A nanobody against a Fibrobacter HPt domain, replacement by replacement

A phenylalanine on one of the target's helices lay in the middle of the binding site, with a methionine, a leucine and a second phenylalanine around it and polar side chains along the rim. The target was an HPt domain-containing protein from an unclassified Fibrobacter, possibly just one domain of the full protein, and the binder was a nanobody of 125 residues. All the structures and binding outcomes described here were computed, and none was measured.

The target sequence: MTLQELYAKINGNYAEAQNRLMKESFIEKFALMYLKDDSFVSLQNAISAGSIPDCFRAAHTLKGVAANLAFTELQQAASELTEQLRPQTAPADAAMVEVLKVAHEKVVAALNEYNASK

The starting nanobody: QVQLVESGGGSVQAGGSLRLSCAASGRTSSILIMAWFRQAPGKERENVAVIIKDSDDTYYAESVKGRFTISRDNAKNTVYLQMNSLKPEDTAVYYCAAEHELGLSLRGPSSYDYWGQGTQVTVSS

Backbone model:
């Protein structure tokens, strides 16, 4: 599987990744670092603890990570949740969390498939 | 807290060579990326070369590709820029930059947390 195919599978923006990260080997290195990123796990823990401030922090961090890697679908899902949490008046919306979870799992699955094929 | 100190700038004739050094100190173990930028009078600061920590992987701007080589001495926390076949267009202040985490774009100066003071390179016709 190529990096371009990886980005297509996750509905990312490969052209933006090329622009931000300069070359294919940089894109590969930084995209695979997402497998070590704890932002989604931090969000799950914050939800379980009932901590709205920690949910916001985790969603906002995940949005930033996704933006830097040009994971556009993941970024959009994280952005929607970040804006829902920003007023600090309600817990994380369950439907938005589910959309974000699906996008996250799609990225992780595709990265694992890429890593196995190389 | 990382400090970067450039050295090796100076004046040379066209076709000459210079080697710039950037010594990093402080909390250098978390540096992910180091880069060289340059700024000519009246122009914006532009990326010249990038090197990734713990690999030999590099990037060069098209204007310097084949003439400039970025390298790193892991033991000394020092990055070098070997500049060969220098042209008057290479005249600029050269800056070393470092980044702990991935920013918005590796091409832009706003992605780098730490900067050196700059060293002048002047190439005469």
């Amino acid at each position: 599987m190529t990096l371009q195919e990886l980005y297509a599978k996750i509905n990312g923006n490969y052209a933006e990744a090329q622009n931000r990260l300069m070359k294919e080997s940089f894109i590969e290195k930084f995209a695979l670092m997402y497998l070590k990123d704890d932002s989604f796990v931090s969000l799950q823990n914050a939800i379980s603890a009932g901590s709205i401030p920690d949910c916001f922090r985790a969603a906002h961090t995940l949005k930033g990570v996704a933006a830097n890697l040009a994971f556009t679908e993941l970024q959009q899902a994280a952005s929607e949740l970040t804006e829902q949490l920003r007023p600090q008046t309600a817990p994380a919306d369950a439907a938005m969390v589910e959309v974000l979870k699906v996008a996250h799992e799609k990225v992780v699955a595709a990265l694992n498939e890429y890593n196995a094929s190389k | 807290q990382v400090q970067l100190v450039e050295s090796g700038g100076g004046s040379v004739q066209a076709g000459g060579s210079l080697r710039l050094s950037c010594a990093a100190s402080g909390r250098t173990s978390s540096i992910l990326i180091m880069a060289w930028f340059r700024q000519a009078p009246g122009k914006e600061r532009e990326n010249v070369a990038v090197i990734i920590k713990d690999s030999d992987d590099t990037y060069y701007a098209e204007s310097v590709k084949g003439r400039f080589t970025i390298s790193r001495d892991n033991a000394k926390n020092t990055v070098y820029l070997q500049m060969n076949s220098l042209k008057p267009e290479d005249t600029a202040v050269y800056y070393c930059a470092a980044e702990h985490e991935l920013g918005l774009s590796l091409r832009g100066p706003s992605s780098y947390d730490y900067w050196g003071q700059g060293t002048q390179v002047t190439v005469s016709s």

Residues are numbered sequentially along each chain, without an antibody numbering scheme. The central phenylalanine was the target's Phe26, and its nonpolar neighbors were Leu21, Met22 and Phe30. In the starting model, the nanobody's CDR1 rested against Phe30 through Leu32 and Ile33. CDR2 covered Phe26 with Val50, Ile52 and Tyr59, while its Asp57 formed a salt bridge with the target's Lys23. CDR3 supplied Leu102 and Leu106 to the nonpolar patch and made hydrogen bonds to the target's Asn19, Arg20 and Asn68. In each step, a script made one or more replacements in the current lead, the best design up to that point, and the result was compared with that lead.

The first step, T58P in CDR2, gave a better predicted binder. Thr58 had used its backbone to hydrogen-bond with the target's Lys23, and Pro58 kept that bond. Nearby, the binder's Lys53 gained a backbone hydrogen bond to the target's Lys29, and the binder's Asp57 shifted its packing from Phe26 to Ser25. Proline restricts the backbone, so it may have held this stretch in a shape suited to the site. T58P was carried forward.

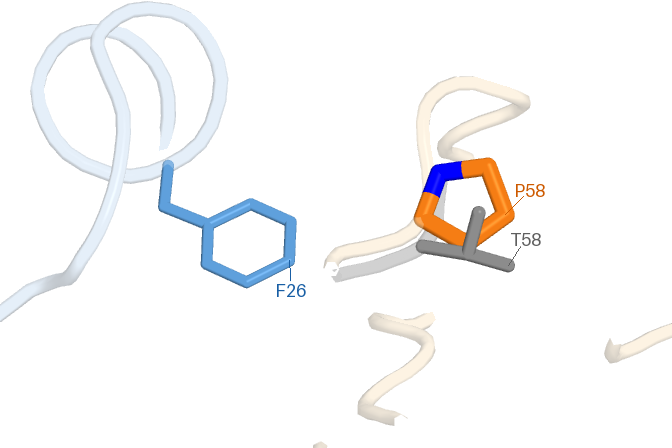
T58P near the target's Phe26, with the old side chain in gray, the new one in orange and target residues in blue. Each close-up shows one of several predicted models, with close polar atoms joined by dashes; a bond that most other predictions lack is treated as absent in the text.

D54P, also in CDR2, was disfavored by the calculation. Asp54 had only grazed the target's Lys29, and Pro54 did the same, so the contacts did not explain the loss. Proline may have fitted this bend poorly, or a negative charge near the lysine may have been useful. Asp54 stayed.

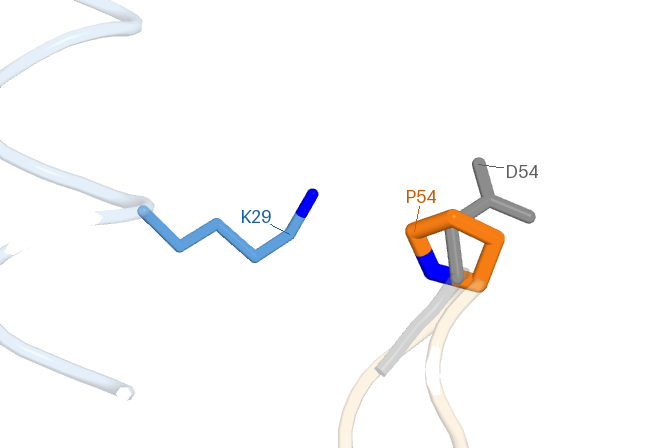
D54P beside the target's Lys29.

In CDR3, L104P came out ahead in the prediction. Leu104 had engaged the target only through a backbone hydrogen bond to Arg20, and Pro104 preserved it. Proline lacks an amide hydrogen but still has a carbonyl that can accept such a bond. With no leucine packing to give up, the gain plausibly came from a stiffer loop. The current lead now carried T58P+L104P.

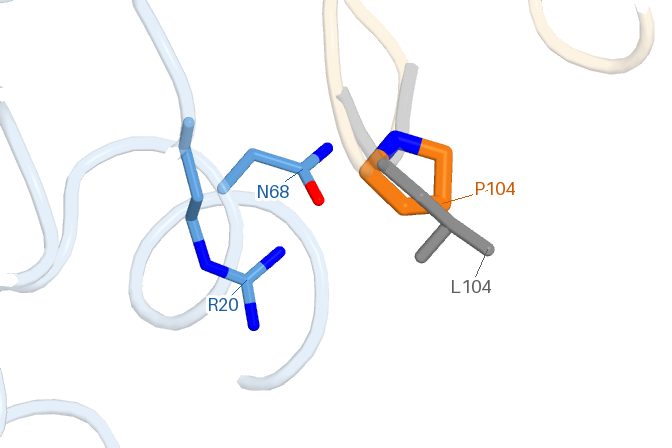
L104P with the target's Arg20 and Asn68.

The pair D54S+D57N ranked far worse, and the model could no longer place the nanobody on the target with confidence. In the current lead, Asp54 lay at the fringe of the target's Lys29, while Asp57 made the salt bridge to Lys23 and both touched and hydrogen-bonded to Ser25. Asparagine resembles aspartate in shape but has no charge, which made the salt bridge a natural suspect. Two negative charges left together, however, so neither replacement could be blamed alone. Both were dropped.

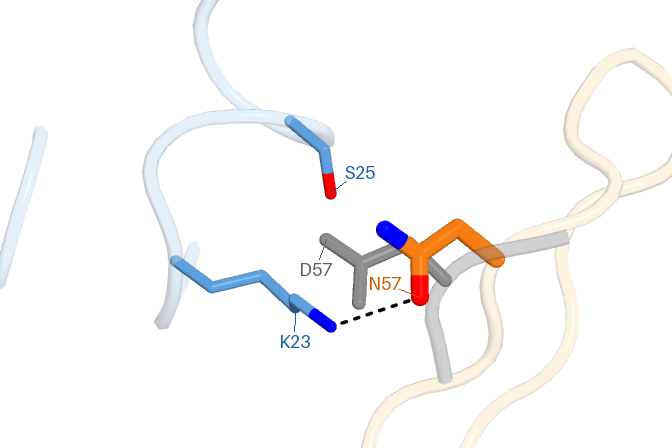
D57N with the target's Lys23 and Ser25.

G103R in CDR3 was expected to reduce affinity. The backbone of Gly103 had formed a hydrogen bond with the target's Asn68, whereas Arg103 merely brushed that residue. Next door, the binder's Leu102 lost its contact with the target's Leu21. Glycine can take backbone angles that are difficult for other residues, and adding a side chain may have distorted the loop. The glycine was kept.

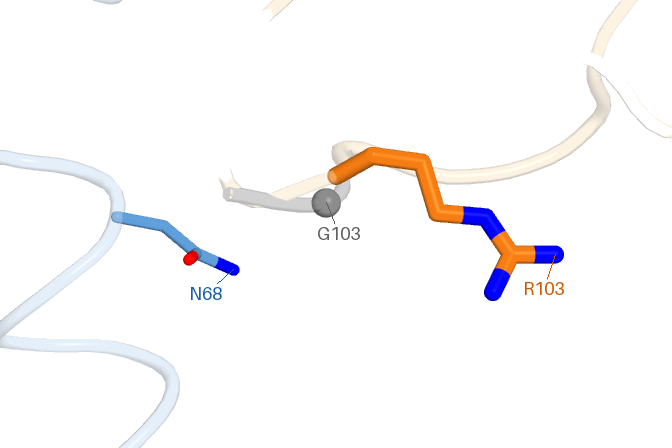
G103R next to the target's Asn68.

With I52V in CDR2, the prediction was essentially unchanged. Ile52 had nestled against the target's Phe26, Lys29 and Phe30, and Val52 reached the same residues. Both side chains are nonpolar and branched close to the backbone, and the extra carbon of isoleucine seemed dispensable. The current lead stayed as it was.

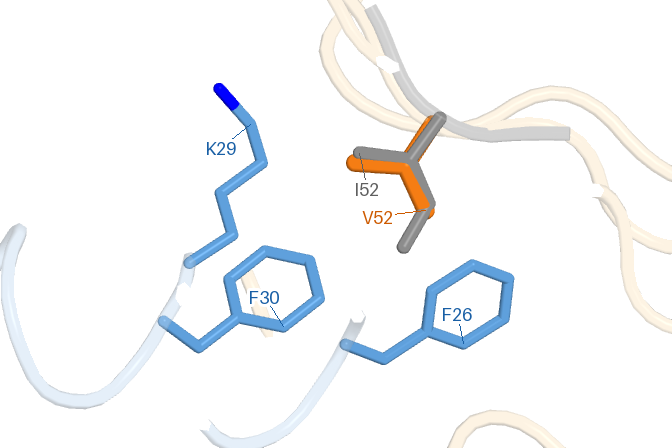
I52V among the target's Phe26, Lys29 and Phe30.

The next step, I52V+E99T, was favored by the calculation. Val52 again matched the contacts of isoleucine with the target's Phe26, Lys29 and Phe30. In CDR3, neither Glu99 nor Thr99 had a lasting contact with the target. Since I52V alone had been neutral, the gain pointed to E99T, either by itself or in concert with the valine. The contacts offered no reason, though losing a charge near the base of CDR3 might have helped the loop settle. Both replacements joined the current lead.

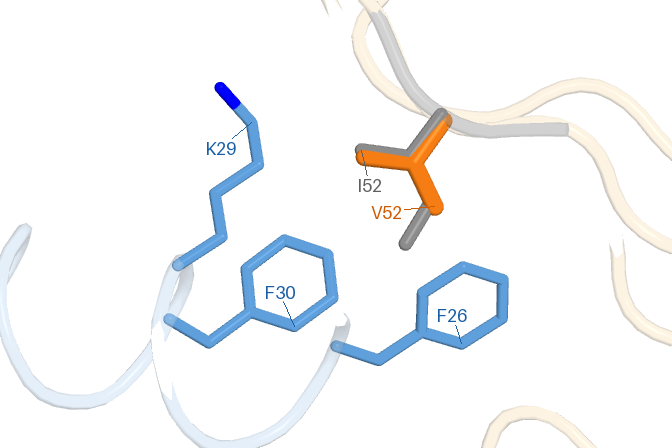
I52V, from the pair I52V+E99T, with the target's Phe26, Lys29 and Phe30.

L102F made a poorer predicted binder. In CDR3, Leu102 had fitted among the target's Leu21, Phe30, Asn68 and Leu69, with a backbone hydrogen bond to Asn68. Phe102 still touched Phe30, Asn68 and Leu69, but lost both Leu21 and the hydrogen bond. The larger, flat ring probably could not sit where the branched leucine had, even though both are hydrophobic. Leu102 was retained.

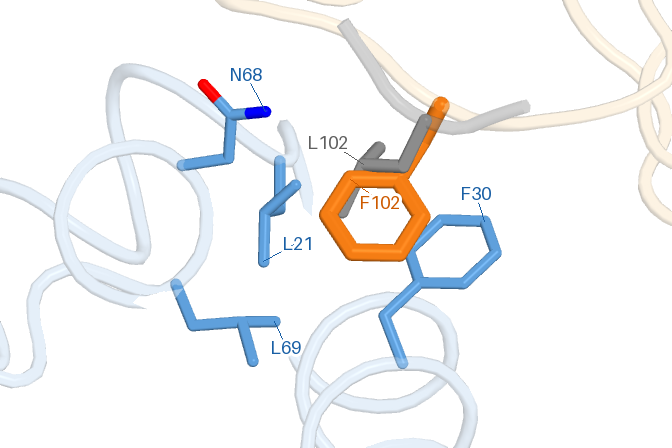
L102F with the target's Leu21, Phe30, Asn68 and Leu69.

Back in CDR2, K53V came out behind in the prediction. Lys53 had a backbone hydrogen bond to the target's Lys29, and so did Val53, leaving no visible cause at the interface. Valine prefers an extended backbone and may have suited this loop less well than the flexible, polar lysine. The replacement was not kept.

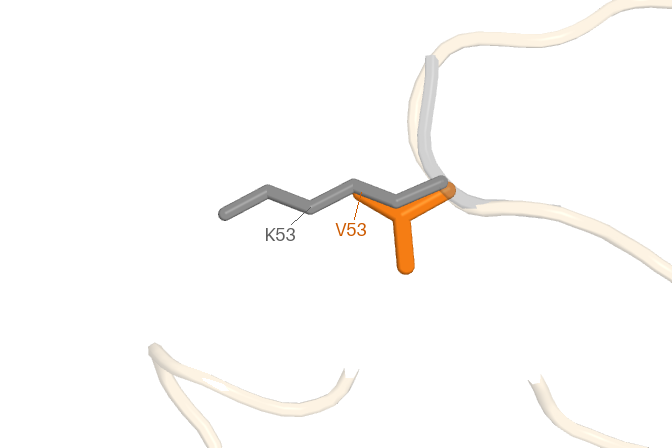
K53V, with no target residue close enough to be drawn.

G108L ranked about level with the current lead. This CDR3 position made no persistent contact with the target as either glycine or leucine. The loop apparently had room for a side chain here, but the added nonpolar surface found no partner on the target. Gly108 remained.

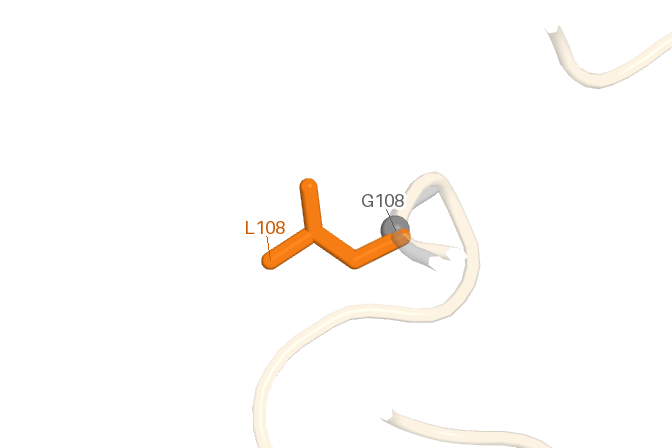
G108L, with no target residue near enough to show.

G103Q was strongly disfavored by the calculation. In the current lead, Gly103 now made only glancing contact with the target's Asn68, and Gln103 did no more, so the contacts did not account for so large a drop. Glutamine is uncharged, which suggested that the earlier trouble with arginine went beyond charge. A need for glycine's small size or backbone freedom would fit both results, and the glycine stayed.

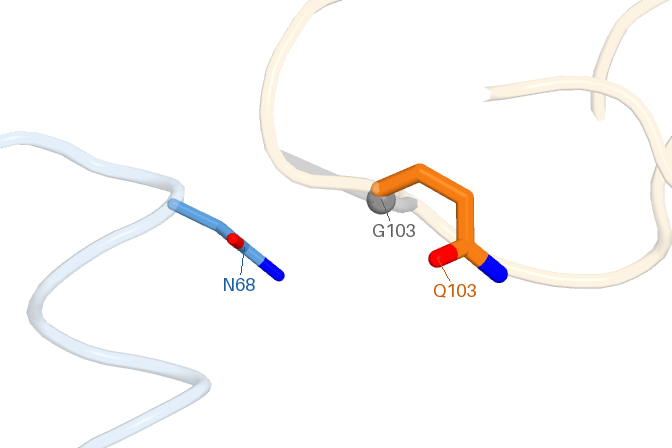
G103Q beside the target's Asn68.

In CDR1, I31L left the predicted binding about where it was. Its neighbors Leu32 and Ile33 leaned on the target's Phe30, but position 31 had no regular contact before or after. Exchanging one nonpolar isomer for another there seemed to matter little, and it was not adopted.

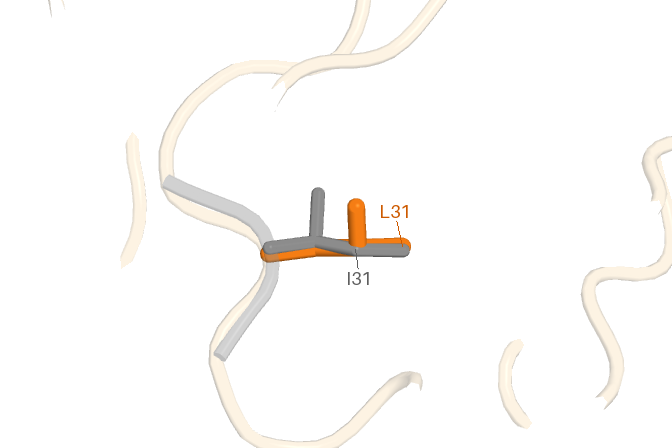
I31L, with no target residue within drawing range.

M34V, further along CDR1, was neither favored nor disfavored. Met34 did not engage the target, and neither did Val34. In nanobodies this position usually points into the core of the fold, and the model appeared to tolerate a shorter nonpolar side chain there. The current lead kept its methionine.

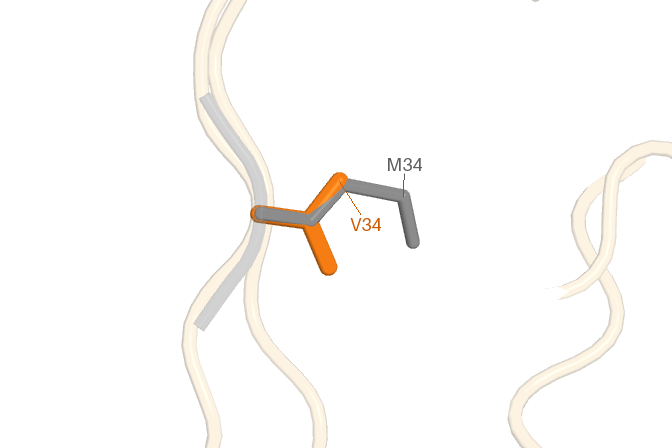
M34V, with no target residue close enough to appear.

G103A ranked worse than the current lead. Like the glycine, Ala103 only skimmed the target's Asn68, so again no lost contact explained the outcome. Alanine adds just a methyl group, yet it fell behind as arginine and glutamine had. The simplest inference was that this turn of CDR3 worked best with no side chain at all, and Gly103 was left in place.

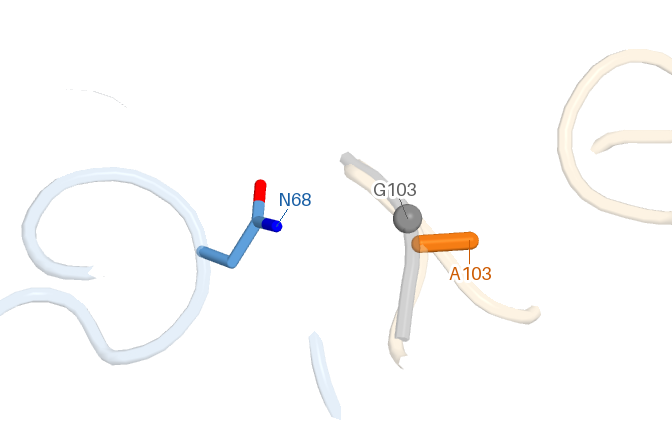
G103A near the target's Asn68.

The calculation disfavored L106Q in CDR3. Leu106 had lain against the target's Leu21, Met22 and Phe26 while its backbone hydrogen-bonded to the backbone of Arg20. Gln106 held on to that bond and to Met22 but lost Leu21 and Phe26. A polar amide was probably a poor substitute for leucine in the middle of this greasy patch, and the backbone bond did not make up for it. The leucine was kept.

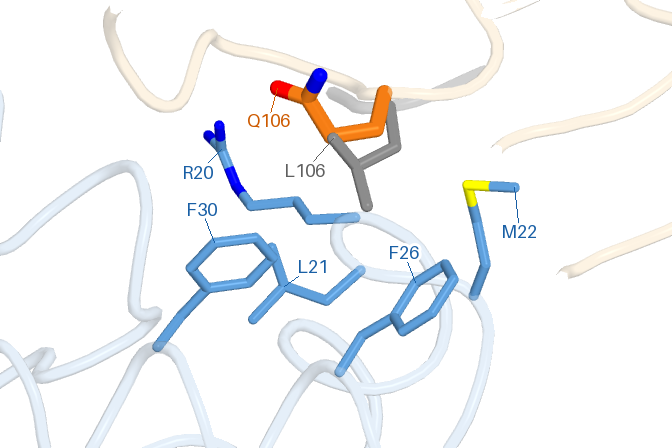
L106Q with the target's Arg20, Leu21, Met22, Phe26 and Phe30.

Combining I31L+G108L made no clear difference to the prediction. Neither the CDR1 position nor the CDR3 position settled against the target, with the old residues or the new. Each replacement had been neutral alone, and together they showed no hidden benefit, so neither was carried forward.

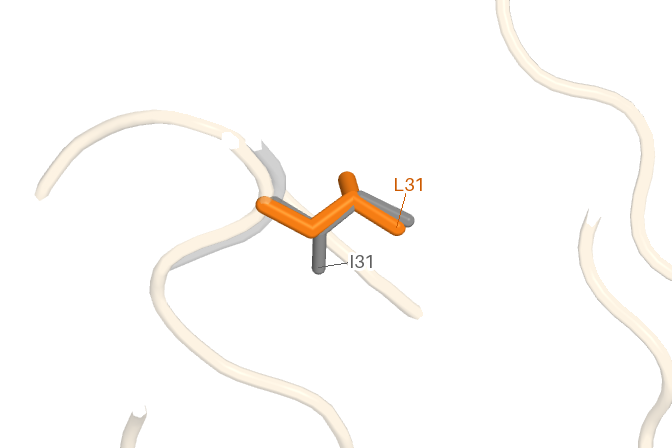
I31L, from the pair I31L+G108L, with no target residue close enough to be drawn.

Y59D in CDR2 was a poorer predicted binder. In the current lead, Tyr59 rested on the target's Met22 and Phe26. Asp59 touched both and reached Lys23 as well, though without forming a salt bridge, and the binder's Arg107 lost its hydrogen bond to the backbone of the target's Asn19. A small charged group likely covered the nonpolar surface less well than an aromatic ring, despite touching more residues. Tyr59 stayed.

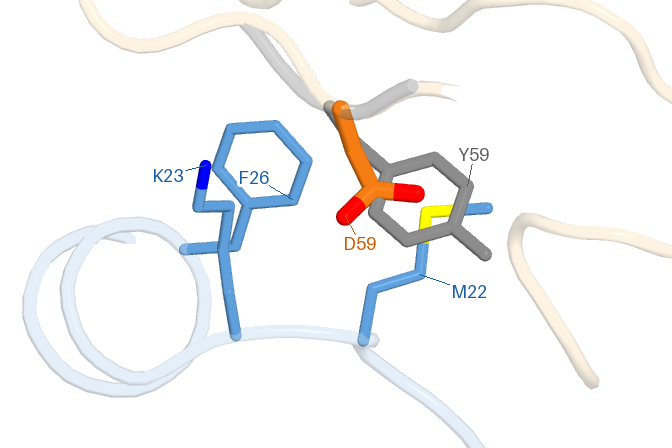
Y59D with the target's Met22, Lys23 and Phe26.

K53V+S55D, both in CDR2, came out behind the current lead. Val53 kept the backbone hydrogen bond to the target's Lys29. Ser55 had made no consistent contact, whereas Asp55 hydrogen-bonded to the target's Ser25 and touched Phe26. Meanwhile the binder's Asp57 lost its hydrogen bond and packing with Ser25 and gained a backbone hydrogen bond to Lys23, so Ser25 had in effect changed partners. K53V had already ranked worse alone. S55D did not rescue it, but its own effect was not isolated, and both were discarded.

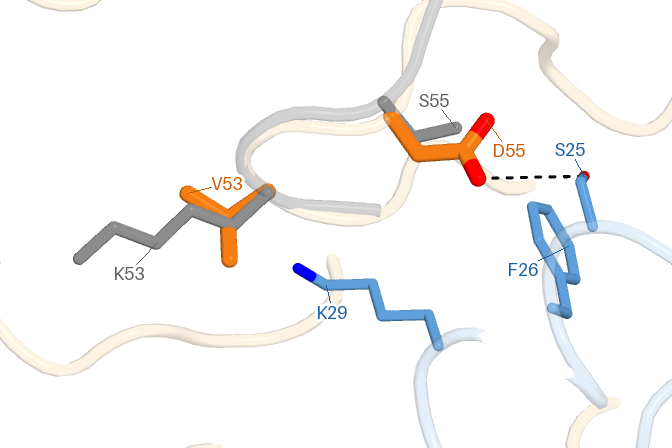
K53V+S55D with the target's Ser25, Phe26 and Lys29.

The best design overall carried I52V+T58P+E99T+L104P. It ranked far better than the starting nanobody, and its interface was predicted with confidence.

The final sequence: QVQLVESGGGSVQAGGSLRLSCAASGRTSSILIMAWFRQAPGKERENVAVIVKDSDDPYYAESVKGRFTISRDNAKNTVYLQMNSLKPEDTAVYYCAATHELGPSLRGPSSYDYWGQGTQVTVSS

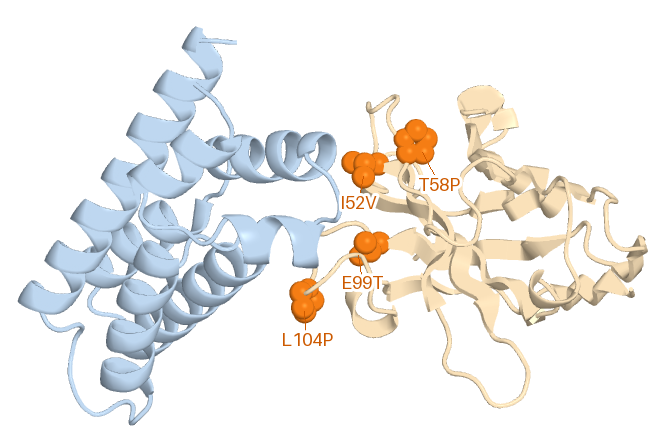
The whole final complex, with the target in pale blue, the binder in pale orange and the side chains that differ from the start as orange spheres.

Against this target, the predictions favored well-fitted nonpolar side chains over Leu21, Met22, Phe26 and Phe30. On the binder, that meant leucine at 102 and 106, tyrosine at 59, and valine or isoleucine at 52. Leu32, Ile33 and Val50 completed the cover, although they were never varied. At the rim, the preferred design paired its Asp57 with the target's Lys23 and Ser25, and its Arg107, also untested, with the backbone of Asn19. Where the binder met the target through its backbone, the calculation favored proline at 58 and 104, lysine over valine at 53, and glycine at 103. Threonine at 99 was favored alongside Val52, while the replacements at 31, 34 and 108 offered no predicted gain.

The predictions argued against an aromatic ring at 102, glutamine at 106, aspartate at 59, proline at 54, every side chain tried at 103, and removing the charges at 54 and 57 together. They favored a binder that kept its nonpolar core and its salt bridge intact, and that placed proline only where the loops could accommodate it.